Mutating an antibody against an Rrf2 family regulator

The target was an Rrf2 family transcriptional regulator from Hyphomicrobiales, possibly a single domain of it: MRLTIHSDLAFRTLILLAAAGEEGVDIPKIAKTYDVSENHLRKVAQRLAQFGWVTSTRGRGGGLRLGVEPDKIFIGEVLRRMETDFALVDCLGHAPERCLITGNCGLQNIFGEALRAWFKVLDQYTLADALSRSRGLEKALQLG

The starting binder was an antibody Fv with heavy and light chains: VH: DVQLQESGPSLVKPSQTLSLTCSVTGDSVKNGEWSWIRKFPGNRLEYMGFVDPKGETTYNPSLKSRISITRDTSKNQYYLDLNSVTTEDTATYYCANLSRGYWGQGTLVTVSA VL: DIVLTQSPATLSVTPGNSVSLSCRASQSVRSYLHWYQQKSHESPRLLIKYGHVLASGIPSRFSGSGSGTDFTLSINSVETEDFGMYFCQQRFRNSYTFGGGTKLEIK

The site combined an acidic loop, carrying target Glu69 and Asp71 beside Lys72, with a partly helical stretch from Gln124 to Ser132 and a second acidic patch at Glu22 and Glu23. Numbering is sequential along each chain, and residues marked heavy or light belong to the antibody. Nothing was measured in a lab: every structure and outcome here was a computed prediction. Each trial was compared with the template, the best design up to that point.

Trial 1 made light Ser31Gly in CDR-L1, and predicted binding was much stronger. The serine had hydrogen-bonded to target Ser132, which glycine only grazed. Nearby, however, light His52 gained hydrogen bonds to target Arg135 and the backbone of Ser132 and Ser134. Removing the side chain may have let the light chain settle better against this stretch. The variant became the template.

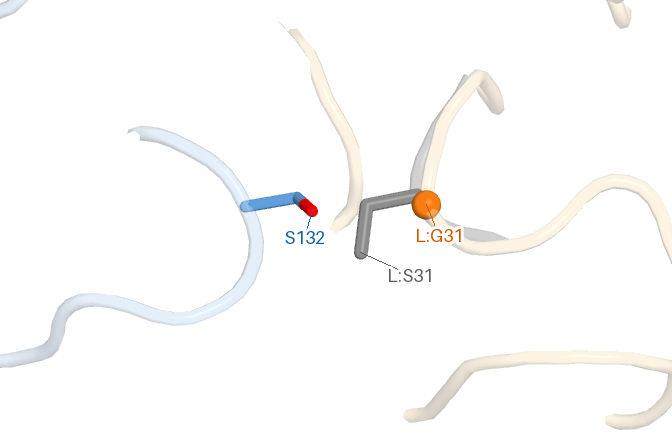
Light Ser31Gly beside target Ser132, with the old side chain gray, the new residue orange and the target blue. Here and below, any dashes link polar atoms that lie close in one sampled model; the text goes by what most predictions agree on, which may be fewer bonds.

Trial 2 combined heavy Asn31Ser with light His52Asn and Val53Tyr, and predicted binding improved. Heavy Ser31 added a hydrogen bond to the backbone of target Gly67, while light Asn52 gave up the histidine's bonds. In CDR-L2, light Val53 had rested only on target Leu131; tyrosine also covered Ala19, Leu137 and Glu138 and bonded to the backbone of Leu131 and Ser134. Light Tyr50 and Arg91 gained polar contacts with target Asp71. A ring with a hydroxyl plausibly suited this greasy patch edged with backbone, though no mutation was isolated. All three entered the template.

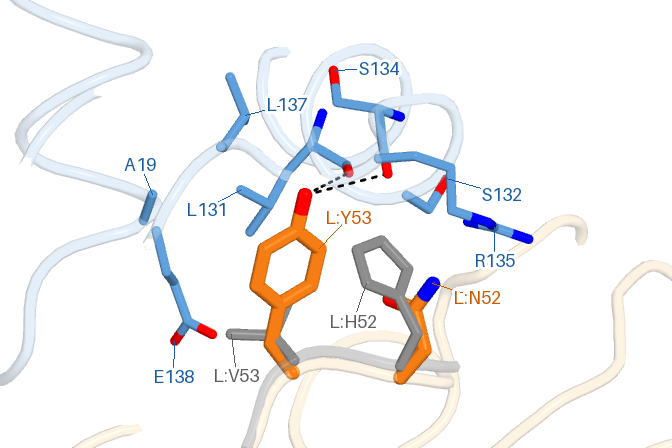
Light Val53Tyr and His52Asn near target Ala19, Leu131, Ser134 and Leu137.

Trial 3, light Leu54Gly, left predicted binding essentially unchanged. Both residues merely brushed target Glu138, so this CDR-L2 side chain probably contributed little. The template stayed.

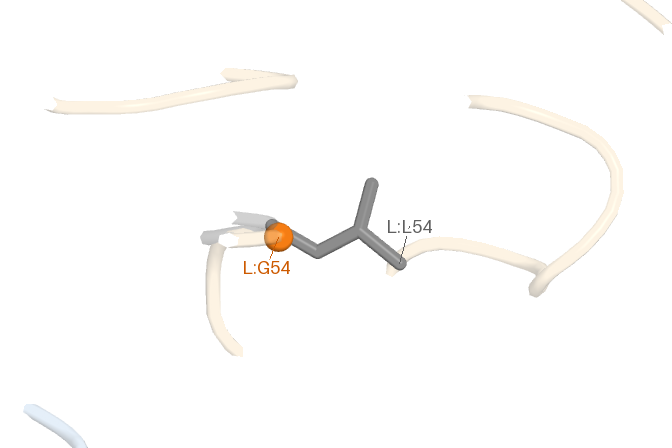
Light Leu54Gly, with no target residue near enough to draw.

In trial 4, heavy Asp27Tyr with light Gly31Trp and Tyr32Asp scored far below the template. The model could not place the variant reliably, so only the old contacts offer clues. Heavy Asp27 had formed a salt bridge with target Arg65. Light Tyr32 had lain against target Asp71, Ala128 and Asp129, hydrogen-bonding to Thr126 and Asp129. An aspartate there might be repelled, and tryptophan might crowd light position 31. None was kept.

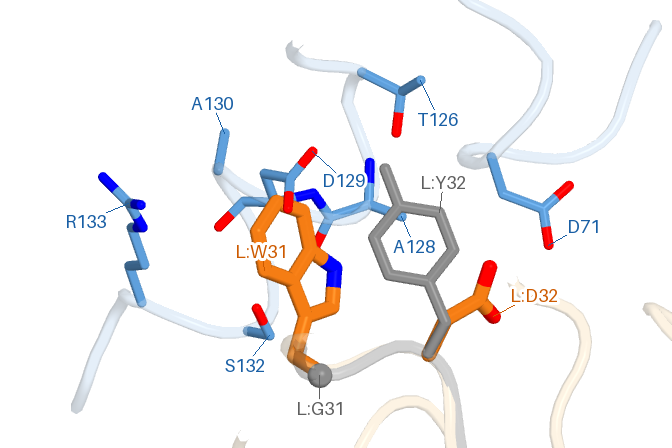
Light Tyr32Asp and Gly31Trp, laid onto the earlier design's pose, near target Asp71, Asp129 and Ser132.

Trial 5 tried light Tyr50Arg alone, and the modelled interaction got much weaker, leaving no trustworthy pose. This CDR-L2 tyrosine had nestled against target Pro70, Asp71, Ala128 and Leu131 and hydrogen-bonded to Asp71. Arginine offered a complementary charge, but probably could not replace a flat ring on a largely nonpolar surface. Tyrosine stayed.

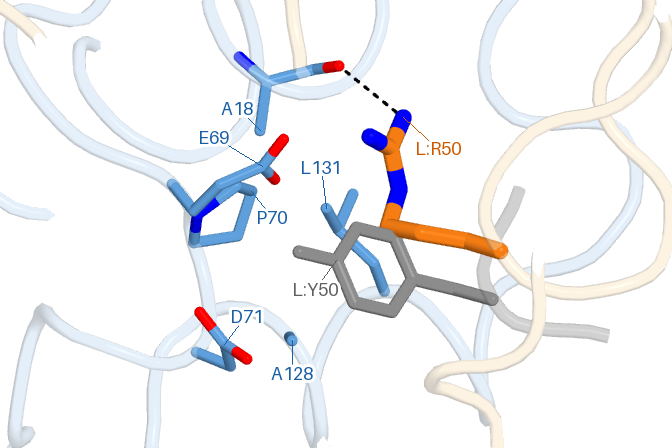
Light Tyr50Arg among target Pro70, Asp71, Ala128 and Leu131.

Trial 6, heavy Tyr102His in CDR-H3, scored about level with the template. Tyrosine had only skimmed target Glu22 and Arg65, whereas histidine leaned on Glu22 and hydrogen-bonded to it. Elsewhere, light Arg30 lost its packing on target Tyr125. The new bond brought no evident net gain, and histidine was not adopted.

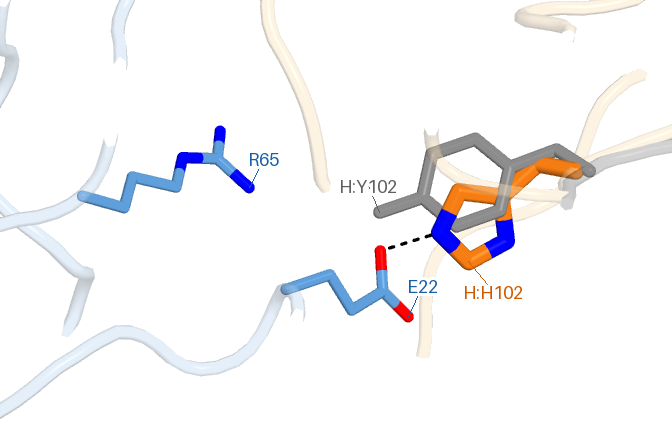
Heavy Tyr102His beside target Glu22 and Arg65.

Trial 7 brought heavy Asp27Leu, Gly32Tyr and Arg100Asn, and predicted binding was reduced. In CDR-H1, heavy Tyr32 kept the backbone bond to target Gly67 and added contacts from Leu66 to Glu69. However, heavy Leu27 forfeited the salt bridge to target Arg65, and heavy Asn100 still touched target Glu22 but without a positive charge. Heavy Ser31 and Ser99 also lost hydrogen bonds. The polar losses may have outweighed the extra packing, and the template stood.

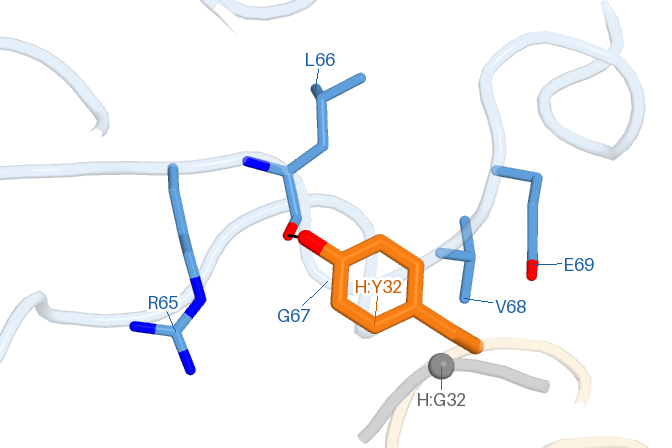
Heavy Gly32Tyr along target Arg65 to Glu69.

With heavy Ser99Tyr, heavy Arg100Ala and light Gly31Asn in trial 8, predicted binding was far weaker. Heavy position 99 traded its hydrogen bond to target Glu69 for packing on Glu69 and Pro70, and heavy Ala100 left no charge beside target Glu22. Light Asn31 bonded to the backbone of target Ala128, but refilled the space opened in trial 1. Any of these could have mattered, and all were dropped.

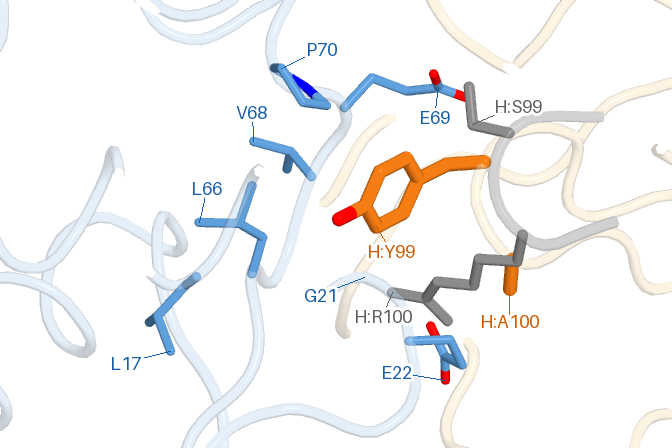
Heavy Ser99Tyr and Arg100Ala near target Glu22, Glu69 and Pro70.

Trial 9's mutation, heavy Glu33Phe in CDR-H1, was expected to hurt binding. Glutamate had formed a salt bridge with target Lys72, despite sitting near the like-charged Asp71. Phenylalanine only rested against target Val68 and Lys72, and light Tyr50 and Arg91 lost their polar bonds to Asp71. The glutamate seemed to support a wider network, and it was retained.

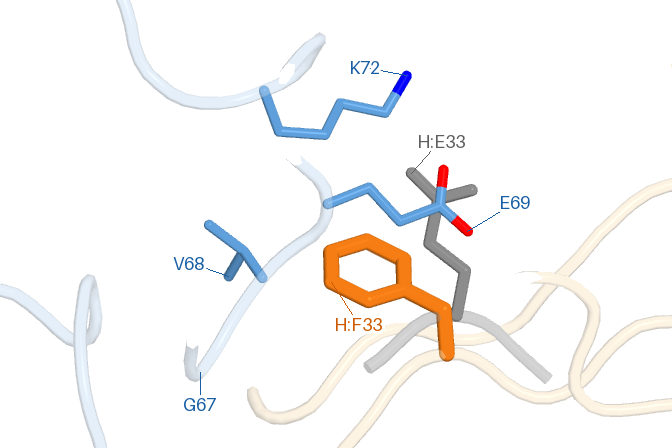
Heavy Glu33Phe near target Val68, Glu69 and Lys72.

Trial 10, heavy Ser99Thr, made no real difference to predicted binding. Threonine preserved the hydroxyl and its bond to target Glu69, adding some packing there. The extra methyl group was apparently tolerated, but the template kept serine.

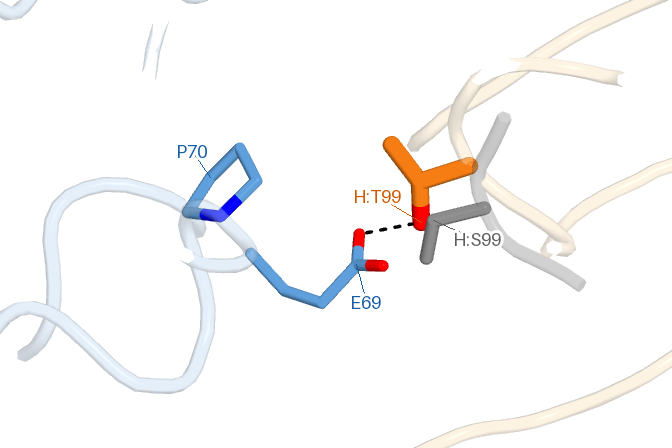
Heavy Ser99Thr beside target Glu69 and Pro70.

Trial 11 joined heavy Tyr102Arg to light Tyr53Trp and Arg91Tyr, and scored far below the template. No dependable pose emerged. Light Arg91, in CDR-L3, had supplied a salt bridge to target Asp71 that tyrosine could not make, and tryptophan may have fitted the Leu131 patch poorly. Heavy Tyr102 had made little contact. The cause remained unresolved, and nothing was carried forward.

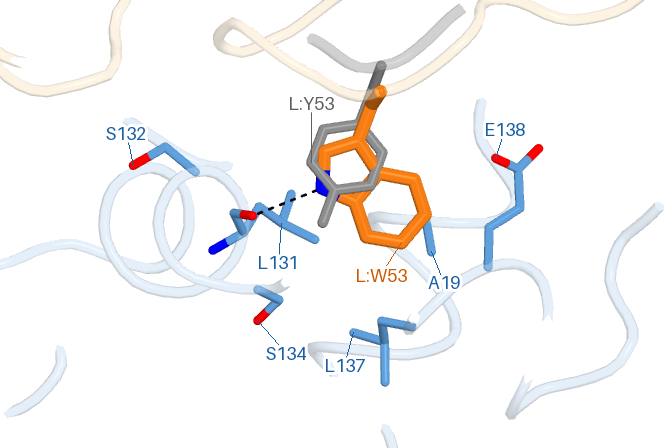
Light Tyr53Trp near target Ala19, Leu131 and Leu137.

In trial 12, heavy Gly26Leu and Pro53Leu with light Tyr32Arg weakened predicted binding. Heavy position 26 exchanged a backbone hydrogen bond to target Arg58 for packing, and heavy position 53 largely lost touch with target Val68. Light Arg32 formed salt bridges with target Asp71 and Asp129 but lacked the tyrosine's packing. Matching charges may not have made up for the ring. The template remained.

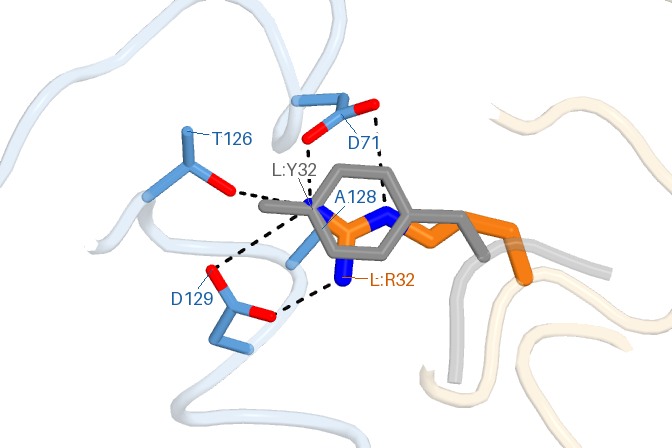
Light Tyr32Arg among target Asp71, Thr126, Ala128 and Asp129.

Trial 13 made heavy Val29Ile, heavy Pro53Arg and light Ala55Gly, and the modelled interaction got stronger. Heavy 29 and light 55 had no consistent target contact before or after. In CDR-H2, heavy Arg53 kept the proline's packing on target Val68 and reached the backbone of Phe51 with a hydrogen bond. Heavy Glu33 gained a backbone bond to target Glu69, while heavy Ser31 and Ser99 each lost a bond. Arginine's reach is a plausible explanation, but the other mutations could have acted indirectly. All three joined the template.

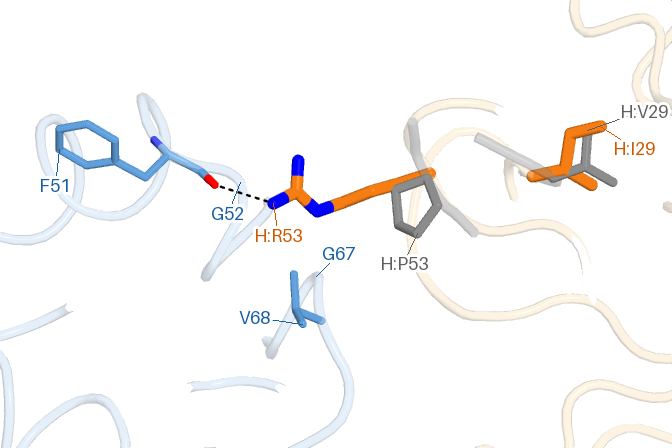
Heavy Pro53Arg and Val29Ile, with target Phe51, Gly52, Gly67 and Val68.

Trial 14 combined heavy Tyr102Arg with light Tyr32Arg and Tyr53Met, and predicted binding was greatly reduced. Heavy Arg102 replaced a hydrogen bond to target Glu22, made by the tyrosine in this template, with a salt bridge. Light Arg32 again paired with target Asp71 and Asp129, this time with some packing. Light Met53 lost contact with target Leu137 and the bond to the Leu131 backbone. The contacts do not fully explain so large a drop, and the template held.

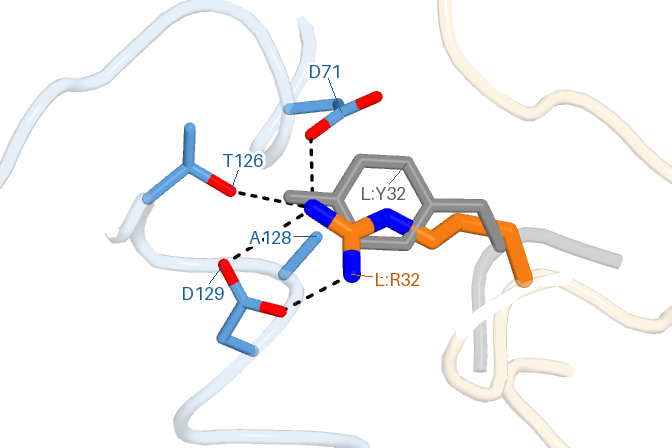
Light Tyr32Arg near target Asp71, Thr126, Ala128 and Asp129.

Trial 15, heavy Arg53Tyr and Arg100Gly with light Tyr53Ile, scored far below the template. Heavy Tyr53 stayed on target Val68 but lost the bond to Phe51. Heavy Gly100 gave up arginine's packing on target Glu22 and its bond to the Leu66 backbone. Light Ile53 kept only its packing on target Leu131. Each mutation stripped contacts, so the cost may have been shared, and none was kept.

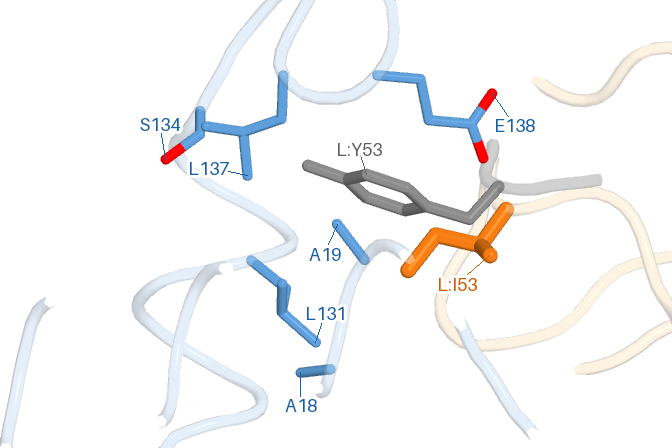
Light Tyr53Ile near target Ala19, Leu131, Leu137 and Glu138.

The best design overall came from trial 13, with a confidently modelled interface and predicted binding far stronger than the start's. It carried heavy Val29Ile, Asn31Ser and Pro53Arg, and light Ser31Gly, His52Asn, Val53Tyr and Ala55Gly: VH: DVQLQESGPSLVKPSQTLSLTCSVTGDSIKSGEWSWIRKFPGNRLEYMGFVDRKGETTYNPSLKSRISITRDTSKNQYYLDLNSVTTEDTATYYCANLSRGYWGQGTLVTVSA VL: DIVLTQSPATLSVTPGNSVSLSCRASQSVRGYLHWYQQKSHESPRLLIKYGNYLGSGIPSRFSGSGSGTDFTLSINSVETEDFGMYFCQQRFRNSYTFGGGTKLEIK

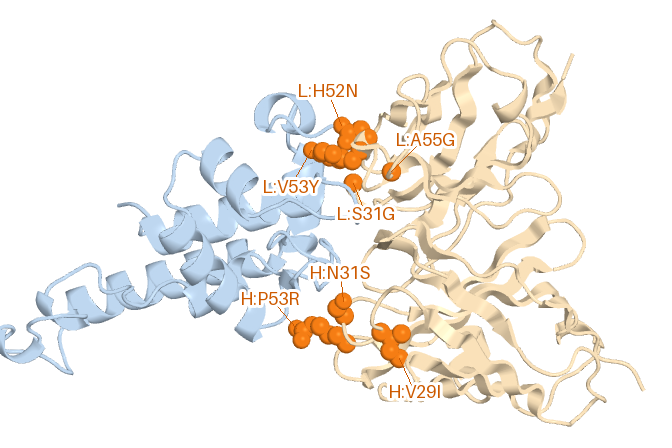
The final complex, with the target pale blue, the binder pale orange and side chains that differ from the start as orange spheres.

Against this target, single mutations showed most clearly that the predictions favored glycine at light 31 beside target Ser132, tyrosine at light 50 over target Pro70, Ala128 and Leu131, and glutamate at heavy 33 facing target Lys72. Less certainly, since these changed only in groups, they favored tyrosines at light 32 and 53 to both pack and hydrogen-bond, aspartate at heavy 27 for target Arg65, and arginines at light 91 for target Asp71, heavy 100 near target Glu22 and heavy 53 for the target Phe51 backbone. Light 54 tolerated glycine, heavy 99 threonine and heavy 102 histidine. The predictions argued against enlarging light 31, removing those charged partners, or trading the light chain's interface tyrosines for charged side chains, even beside acidic target residues.